User: A tryptophan sits on a β-strand of my target, the ribosomal silencing factor RsfS from Planctomycetota. How does this nanobody meet it?

Target: MVEKQVMDNKEFAFEAAKIAAGLNCTDVKVVDLRGKSPATEFFVIATSTSARQSRTVADDIDDFAEEAGHARYGRAGYDIGRWILLDYVDVVVHVFDAESRDYYQLESLWGDAKEYAVAE

Starting nanobody: QVQLQESGGGLVQPGGSLRLSCAASGSTISDPYLGWYRQAPGKQREPVAISLYRGLAFYAEPVKGRFTISRDNAQNKVYLQMNSLKPEDTAVYYCWLLGLDDDDPSWGQGTQVTVSS

In silico complex, binder last:
């Protein structure tokens, strides 16, 4: 029996992004914050079309995170589903509806950090 | 619904310092994610600092090294220490809370910060 290994943070971030993209989220990005912030290494940002879709994306990412050895440190906004935050310490996932993503301007925080667009 | 009230804004000269305070009622600030946003005249509201549950924070590039967010859970308050203030920091500053699994994020009413000689 092989013990489960902890997935690399960058790989985990990209796999989480692919899950969101595969569930029809749009404008899916991985943001590389290494060297920009000591708080975390990557953000994953995705836009969903409904609160139900957001919760499904969050659930699937969380299931994958458990398999990948990334315990969830915190979660916010799940029931409302307009901005769901999943905190895995070195990777933080943000699932927004389109209105909330534009309204909160979270993306302005990282200035010139490297971003990777992710498709299915 | 959480009620948030900011204080500590005012007029200050460039290079000066201010400490903003945000008092919460109706819930505790031990909720995992809170922060400060600002809105300058004619601009869209933007995040300034977001505090993670672990006590670590993200800062917008223009304020890194100059601003520090902190919490006092015992007094149910969050703070923004603003040093080396510049005219471009002139804005209304809003306290903000992303509550666990209940309602949309809560906002304070805002406090004006004006940096001018």
């Amino acid at each position: 029996m092989v013990e489960k290994q902890v997935m690399d943070n960058k790989e985990f971030a990209f796999e989480a992004a692919k899950i969101a993209a595969g569930l029809n989220c749009t404008d899916v990005k991985v943001v590389d914050l290494r060297g920009k912030s000591p708080a975390t290494e990557f953000f994953v940002i995705a836009t969903s079309t409904s609160a139900r879709q957001s919760r499904t994306v969050a659930d699937d990412i969380d299931d994958f995170a458990e398999e990948a050895g990334h315990a969830r440190y915190g979660r916010a906004g799940y029931d409302i589903g307009r901005w769901i935050l999943l905190d895995y310490v070195d990777v933080v996932v943000h699932v927004f509806d389109a209105e909330s993503r534009d309204y909160y301007q979270l993306e302005s925080l990282w200035g010139d950090a490297k971003e990777y667009a992710v498709a299915e | 619904q959480v009620q948030l009230q900011e204080s500590g804004g005012g007029l200050v000269q460039p290079g000066g310092s201010l400490r903003l305070s945000c008092a919460a009622s109706g819930s505790t600030i031990s909720d995992p994610y809170l922060g400060w946003y600002r809105q300058a005249p004619g601009k869209q509201r933007e995040p300034v600092a977001i505090s993670l549950y672990r006590g670590l924070a993200f800062y917008a590039e223009p304020v890194k090294g100059r601003f520090t967010i902190s919490r006092d859970n015992a007094q149910n308050k969050v703070y923004l220490q603003m040093n080396s203030l510049k005219p471009e920091d002139t804005a209304v500053y809003y306290c903000w809370l992303l509550g666990l699994d209940d309602d949309d994020p809560s906002w304070g009413q805002g406090t004006q910060v004006t940096v001018s000689s």

Model: The nanobody's W96 and L98, both in CDR3, lie against that tryptophan, target W83. Its framework meets the target's helical Y103, Y104 and L109, while CDR2 reaches target A39 and F43. Numbering runs sequentially along each chain. All structures and binding outcomes here are computed, and none has been tested experimentally.

User: The starting design is the first template, the best so far. Its L100, in CDR3, only grazes target R75 and A76. What does L100M do?

Model: Predicted binding is unchanged, so the template stays. Methionine just brushes target R75, apparently adding nothing over leucine.

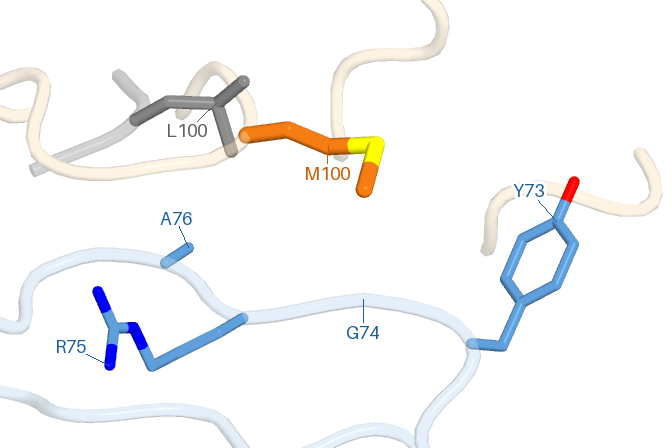
L100M beside target Y73, G74, R75 and A76, with the old side chain gray, the new one orange and target residues blue. Throughout, dashed lines are the polar contacts of just the one model drawn; the text counts only contacts that most of the models share.

User: Y33 in CDR1 rests on target A76, L85 and D87 and hydrogen-bonds to D87. What about Y33S?

Model: This substitution is expected to hurt, and Y33 stays. Serine makes no lasting contact and the pose shifts. It keeps a hydroxyl but probably lacks the reach and surface of the ring.

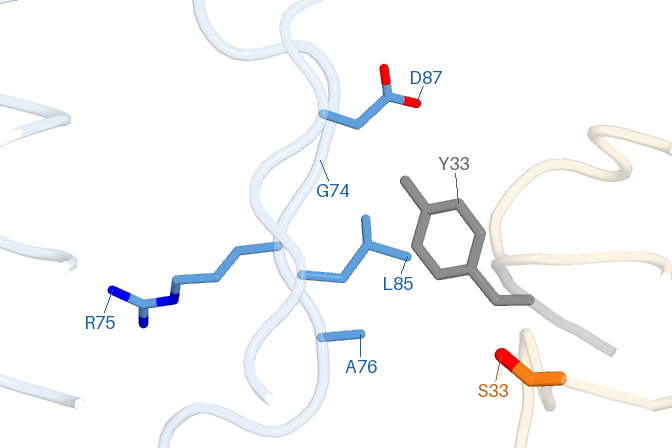
Y33S with target G74, R75, A76, L85 and D87.

User: L98 lies against target A76, W83 and L85. What happens with L98G?

Model: The template stands, with predicted binding unchanged. Glycine loses those contacts, but nanobody L52 picks up target L85 and nanobody L100 picks up target W83, which may compensate.

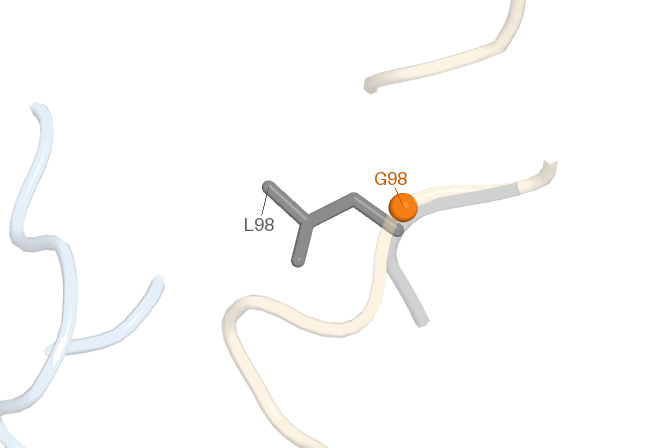
L98G, with the old binder laid onto the new pose and no target residue close enough to draw.

User: In CDR2, I50 touches target L109, F58 touches target L33, S37, F43 and L109, and Y59 grazes L109. How do I50Y, F58Y and Y59H fare together?

Model: Predicted affinity is lower, so none is kept. Y50 spreads over target F43, L106 and L109, Y58 retains only L33 and S37, and H59 still grazes L109. The tyrosines may compete for one hydrophobic patch, though no single substitution can be blamed.

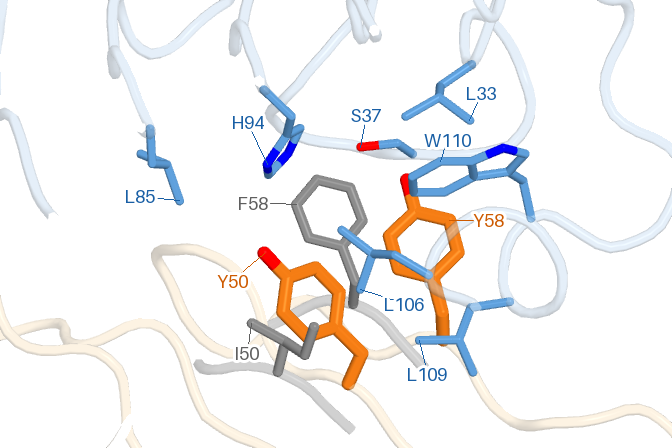
F58Y and I50Y with target L33, S37, L85, H94, L106, L109 and W110.

User: D104 in CDR3 forms a salt bridge with target R82. And D104L?

Model: Predicted binding is unchanged, and D104 remains. Leucine settles against target I80, and backbone hydrogen bonds appear from nanobody D101 and D102 to target R75 and G77. These may offset the lost salt bridge.

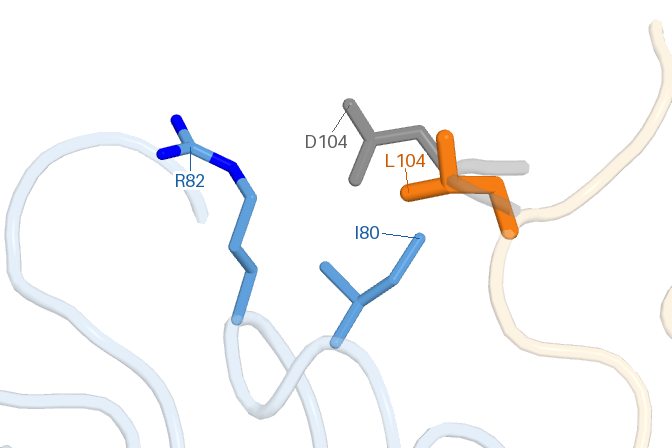
D104L with target I80 and R82.

User: L52 in CDR2 leans on target A39. What does L52D do?

Model: Predicted binding is improved, and this variant becomes the template. The aspartate has no steady target contact. Elsewhere, nanobody D31 hydrogen-bonds to target Y73, nanobody R54 hydrogen-bonds to target T40, and nanobody L100 meets Y73, while some other contacts disappear. The benefit seems indirect, perhaps from the loops settling differently.

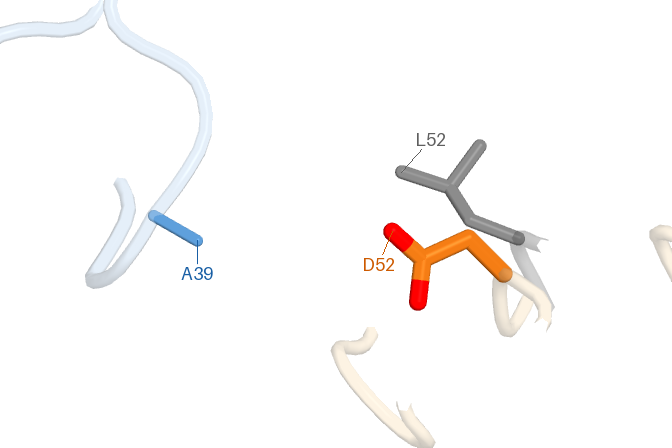
L52D with target A39.

User: F58 now covers target F43 and L109. What about F58A?

Model: Predicted binding holds level, and the template is retained. Alanine gives up both contacts and touches target W110 instead, suggesting that a ring is dispensable here.

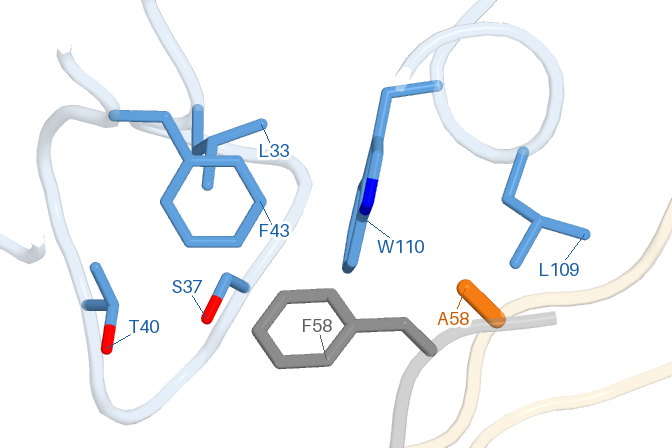
F58A with target L33, S37, T40, F43, L109 and W110.

User: R54 hydrogen-bonds to target T40, Y59 grazes target L109, and D102 pairs its backbone with that of target G77. What of R54S, Y59K and D102V together?

Model: The combination is expected to reduce affinity and is dropped. S54 loses touch with the target, while K59 and V102 behave like their predecessors. Nanobody D31 also loses its bond to target Y73. The missing hydrogen bonds may explain the result, but the substitutions cannot be separated.

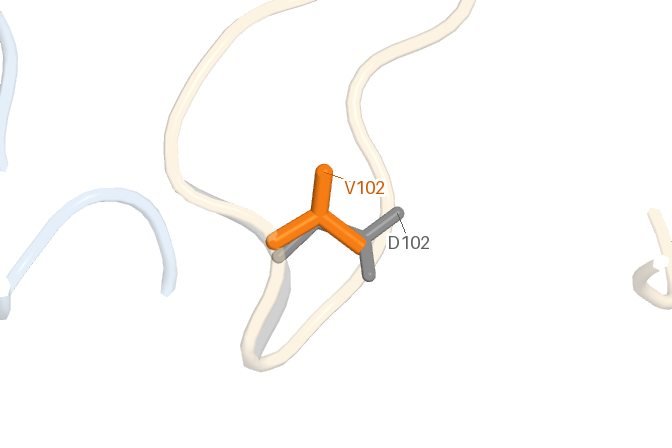
D102V, with no target residue close enough to draw.

User: Y33 currently touches target L85 and hydrogen-bonds to target D87. How does Y33R fare?

Model: Predicted affinity is far lower, so tyrosine stays. Arginine forms no salt bridge with target D87, lying instead on target A76 and W83 and bonding to the W83 backbone. The contacts of nanobody D31 and L100 with target Y73 vanish, as does the bond from nanobody R54 to target T40. Together with the serine result, this suggests the ring helps seat the loops.

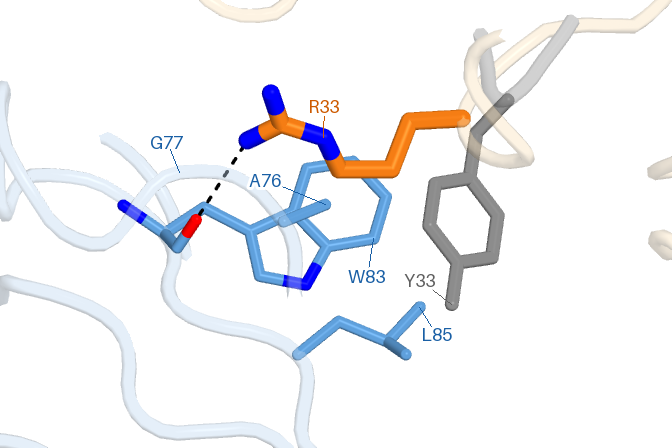
Y33R, with the old binder laid onto the new pose, beside target A76, G77, W83 and L85.

User: L98 now touches target A76 and W83. And L98Y?

Model: It is expected to enhance affinity and joins L52D in the template. Tyrosine keeps both contacts and adds hydrogen bonds to the backbone of target G77 and W83. Since glycine matched leucine earlier, the gain probably comes from a ring that also carries a hydroxyl able to reach the target's main chain.

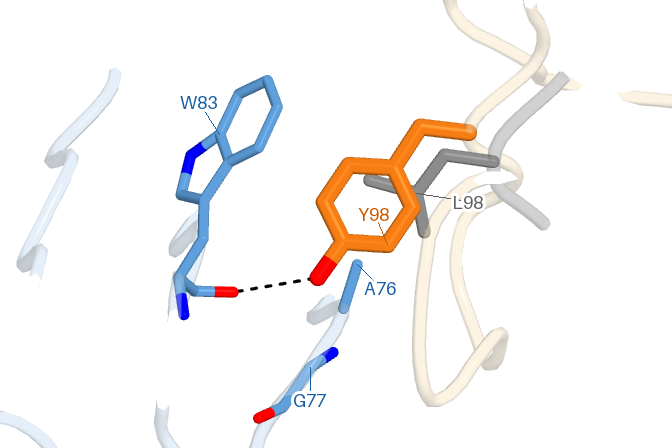
L98Y with target A76, G77 and W83.

User: D102 in CDR3 bonds to target G77, backbone to backbone. What does D102A do?

Model: It leaves predicted binding unchanged and is not adopted. The bond survives, as it did with valine, presumably because it needs no particular side chain.

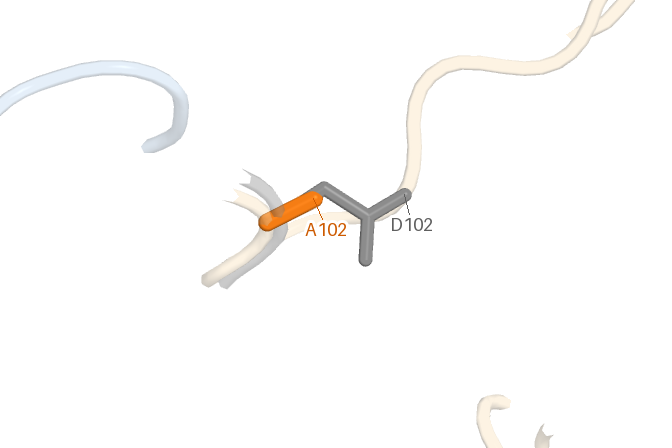
D102A, with no target residue close enough to draw.

User: D103 in CDR3 rests on target I80, near the like charge of target D79. What about D103K?

Model: Predicted binding is reduced, and D103 stays. Lysine makes no salt bridge with target D79, leaves I80 and only skims G77. Nanobody D102 gains a salt bridge with target R75 but loses its backbone bond to G77. Rearranging the loop may cost more than removing the repulsion saves.

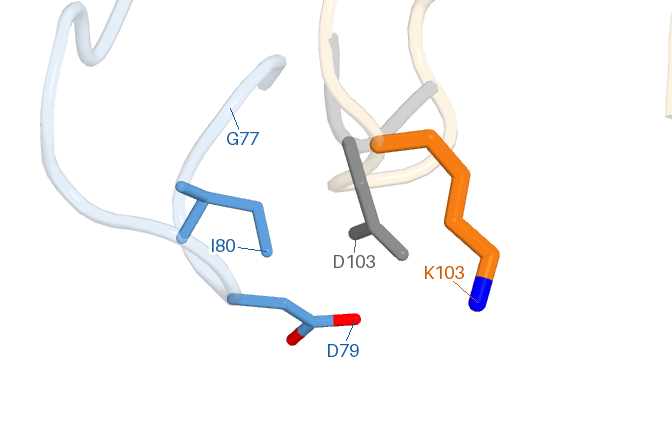
D103K with target G77, D79 and I80.

User: D31 in CDR1 hydrogen-bonds to target Y73, F58 touches target L33, F43 and L109, and L100 touches target Y73 and G74. How about D31S, F58Y and L100I?

Model: Together they are expected to hurt, and the template is unaltered. S31 loses contact, I100 merely brushes target R75, and Y58 shifts to target A39, T40 and F43. Nanobody Y53 also loses a hydrogen bond to target D87. A looser hold around target Y73 is a plausible cause, though no substitution is isolated.

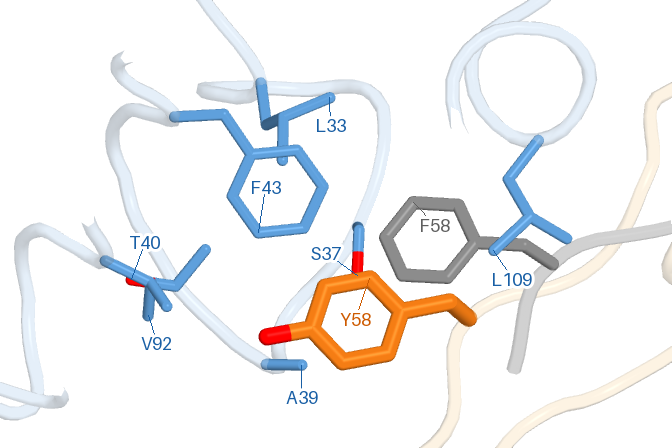
F58Y with target L33, S37, A39, T40, F43, V92 and L109.

User: F58 and L100 have those same starting contacts, and D104 rests on target I80. What do F58L, L100F and D104E do?

Model: Predicted affinity is higher, and all three enter the template. L58 keeps target F43 and L109, F100 spreads across target Y73, G74, R75 and D87, and E104 only skims target I80 and R82. The broad phenylalanine ring may suit this strand surface, but the credit belongs to the set.

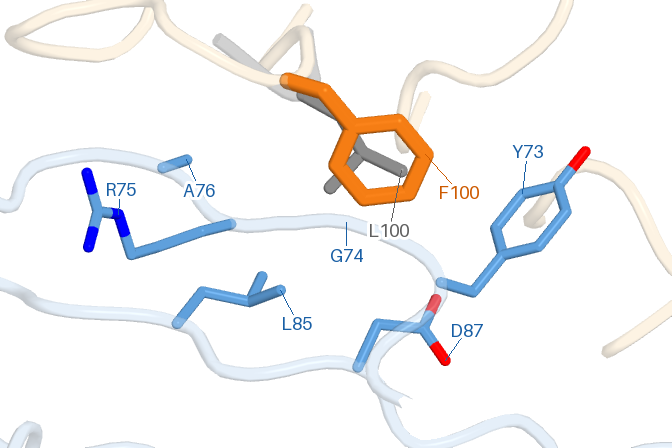
L100F with target Y73, G74, R75, A76, L85 and D87.

User: Y53 in CDR2 lies on target Y73 and hydrogen-bonds to target D87. And Y53L?

Model: Predicted binding is unchanged, so Y53 remains. Leucine holds neither contact, and the contacts do not explain why that costs so little.

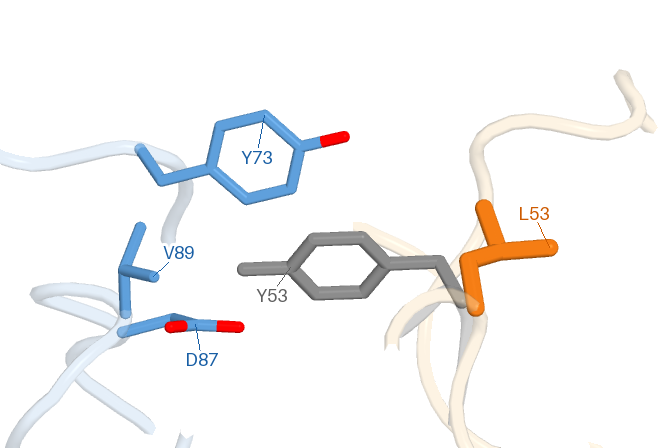
Y53L with target Y73, D87 and V89.

User: D101 in CDR3 makes a backbone hydrogen bond with target R75. What does D101G do?

Model: The template stays, as predicted binding is about the same. Glycine keeps the bond, suggesting that the main chain does the work here.

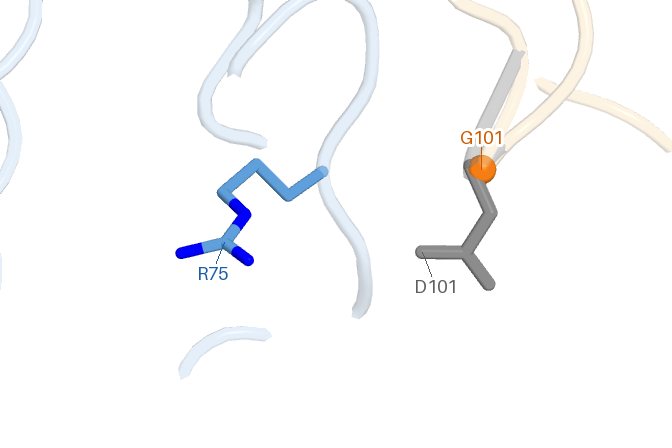
D101G with target R75.

User: Which design is best overall, and what does this target want?

Model: The best carries L52D, F58L, L98Y, L100F and D104E. Its predicted binding is greatly improved over the start, and its interface is modelled with confidence.

Final nanobody: QVQLQESGGGLVQPGGSLRLSCAASGSTISDPYLGWYRQAPGKQREPVAISDYRGLALYAEPVKGRFTISRDNAQNKVYLQMNSLKPEDTAVYYCWLYGFDDDEPSWGQGTQVTVSS

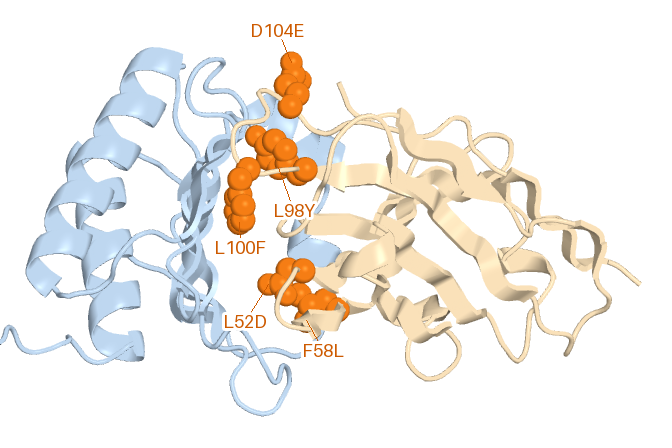
The whole final complex, with the target pale blue, the binder pale orange and side chains that differ from the start as orange spheres.

The predictions favor aromatic side chains across the target's strands. Nanobody Y33 covers target L85, and nanobody W96 and Y98 cover target W83, with Y98 also bonding to the target backbone. Nanobody F100 lies along target Y73 to R75, though it arrived with other substitutions. Aspartate is favored over leucine at nanobody position 52, apparently indirectly.

On the helical side, nanobody Y37, P47 and W107 meet target Y103, Y104 and L109, but were never varied. Hydrophobic I50 and L58 of the nanobody cover target L109, although position 58 tolerates alanine. Nanobody positions 101 and 102 bond through their backbones and accept small side chains, while 53 and 104 tolerate leucine.

The predictions disfavor serine and especially arginine at nanobody position 33, and lysine at 103, so a nearby target aspartate is not reason enough to add positive charge. Tyrosine at nanobody position 58 also warrants caution, since it appears only in combinations with lower predicted affinity.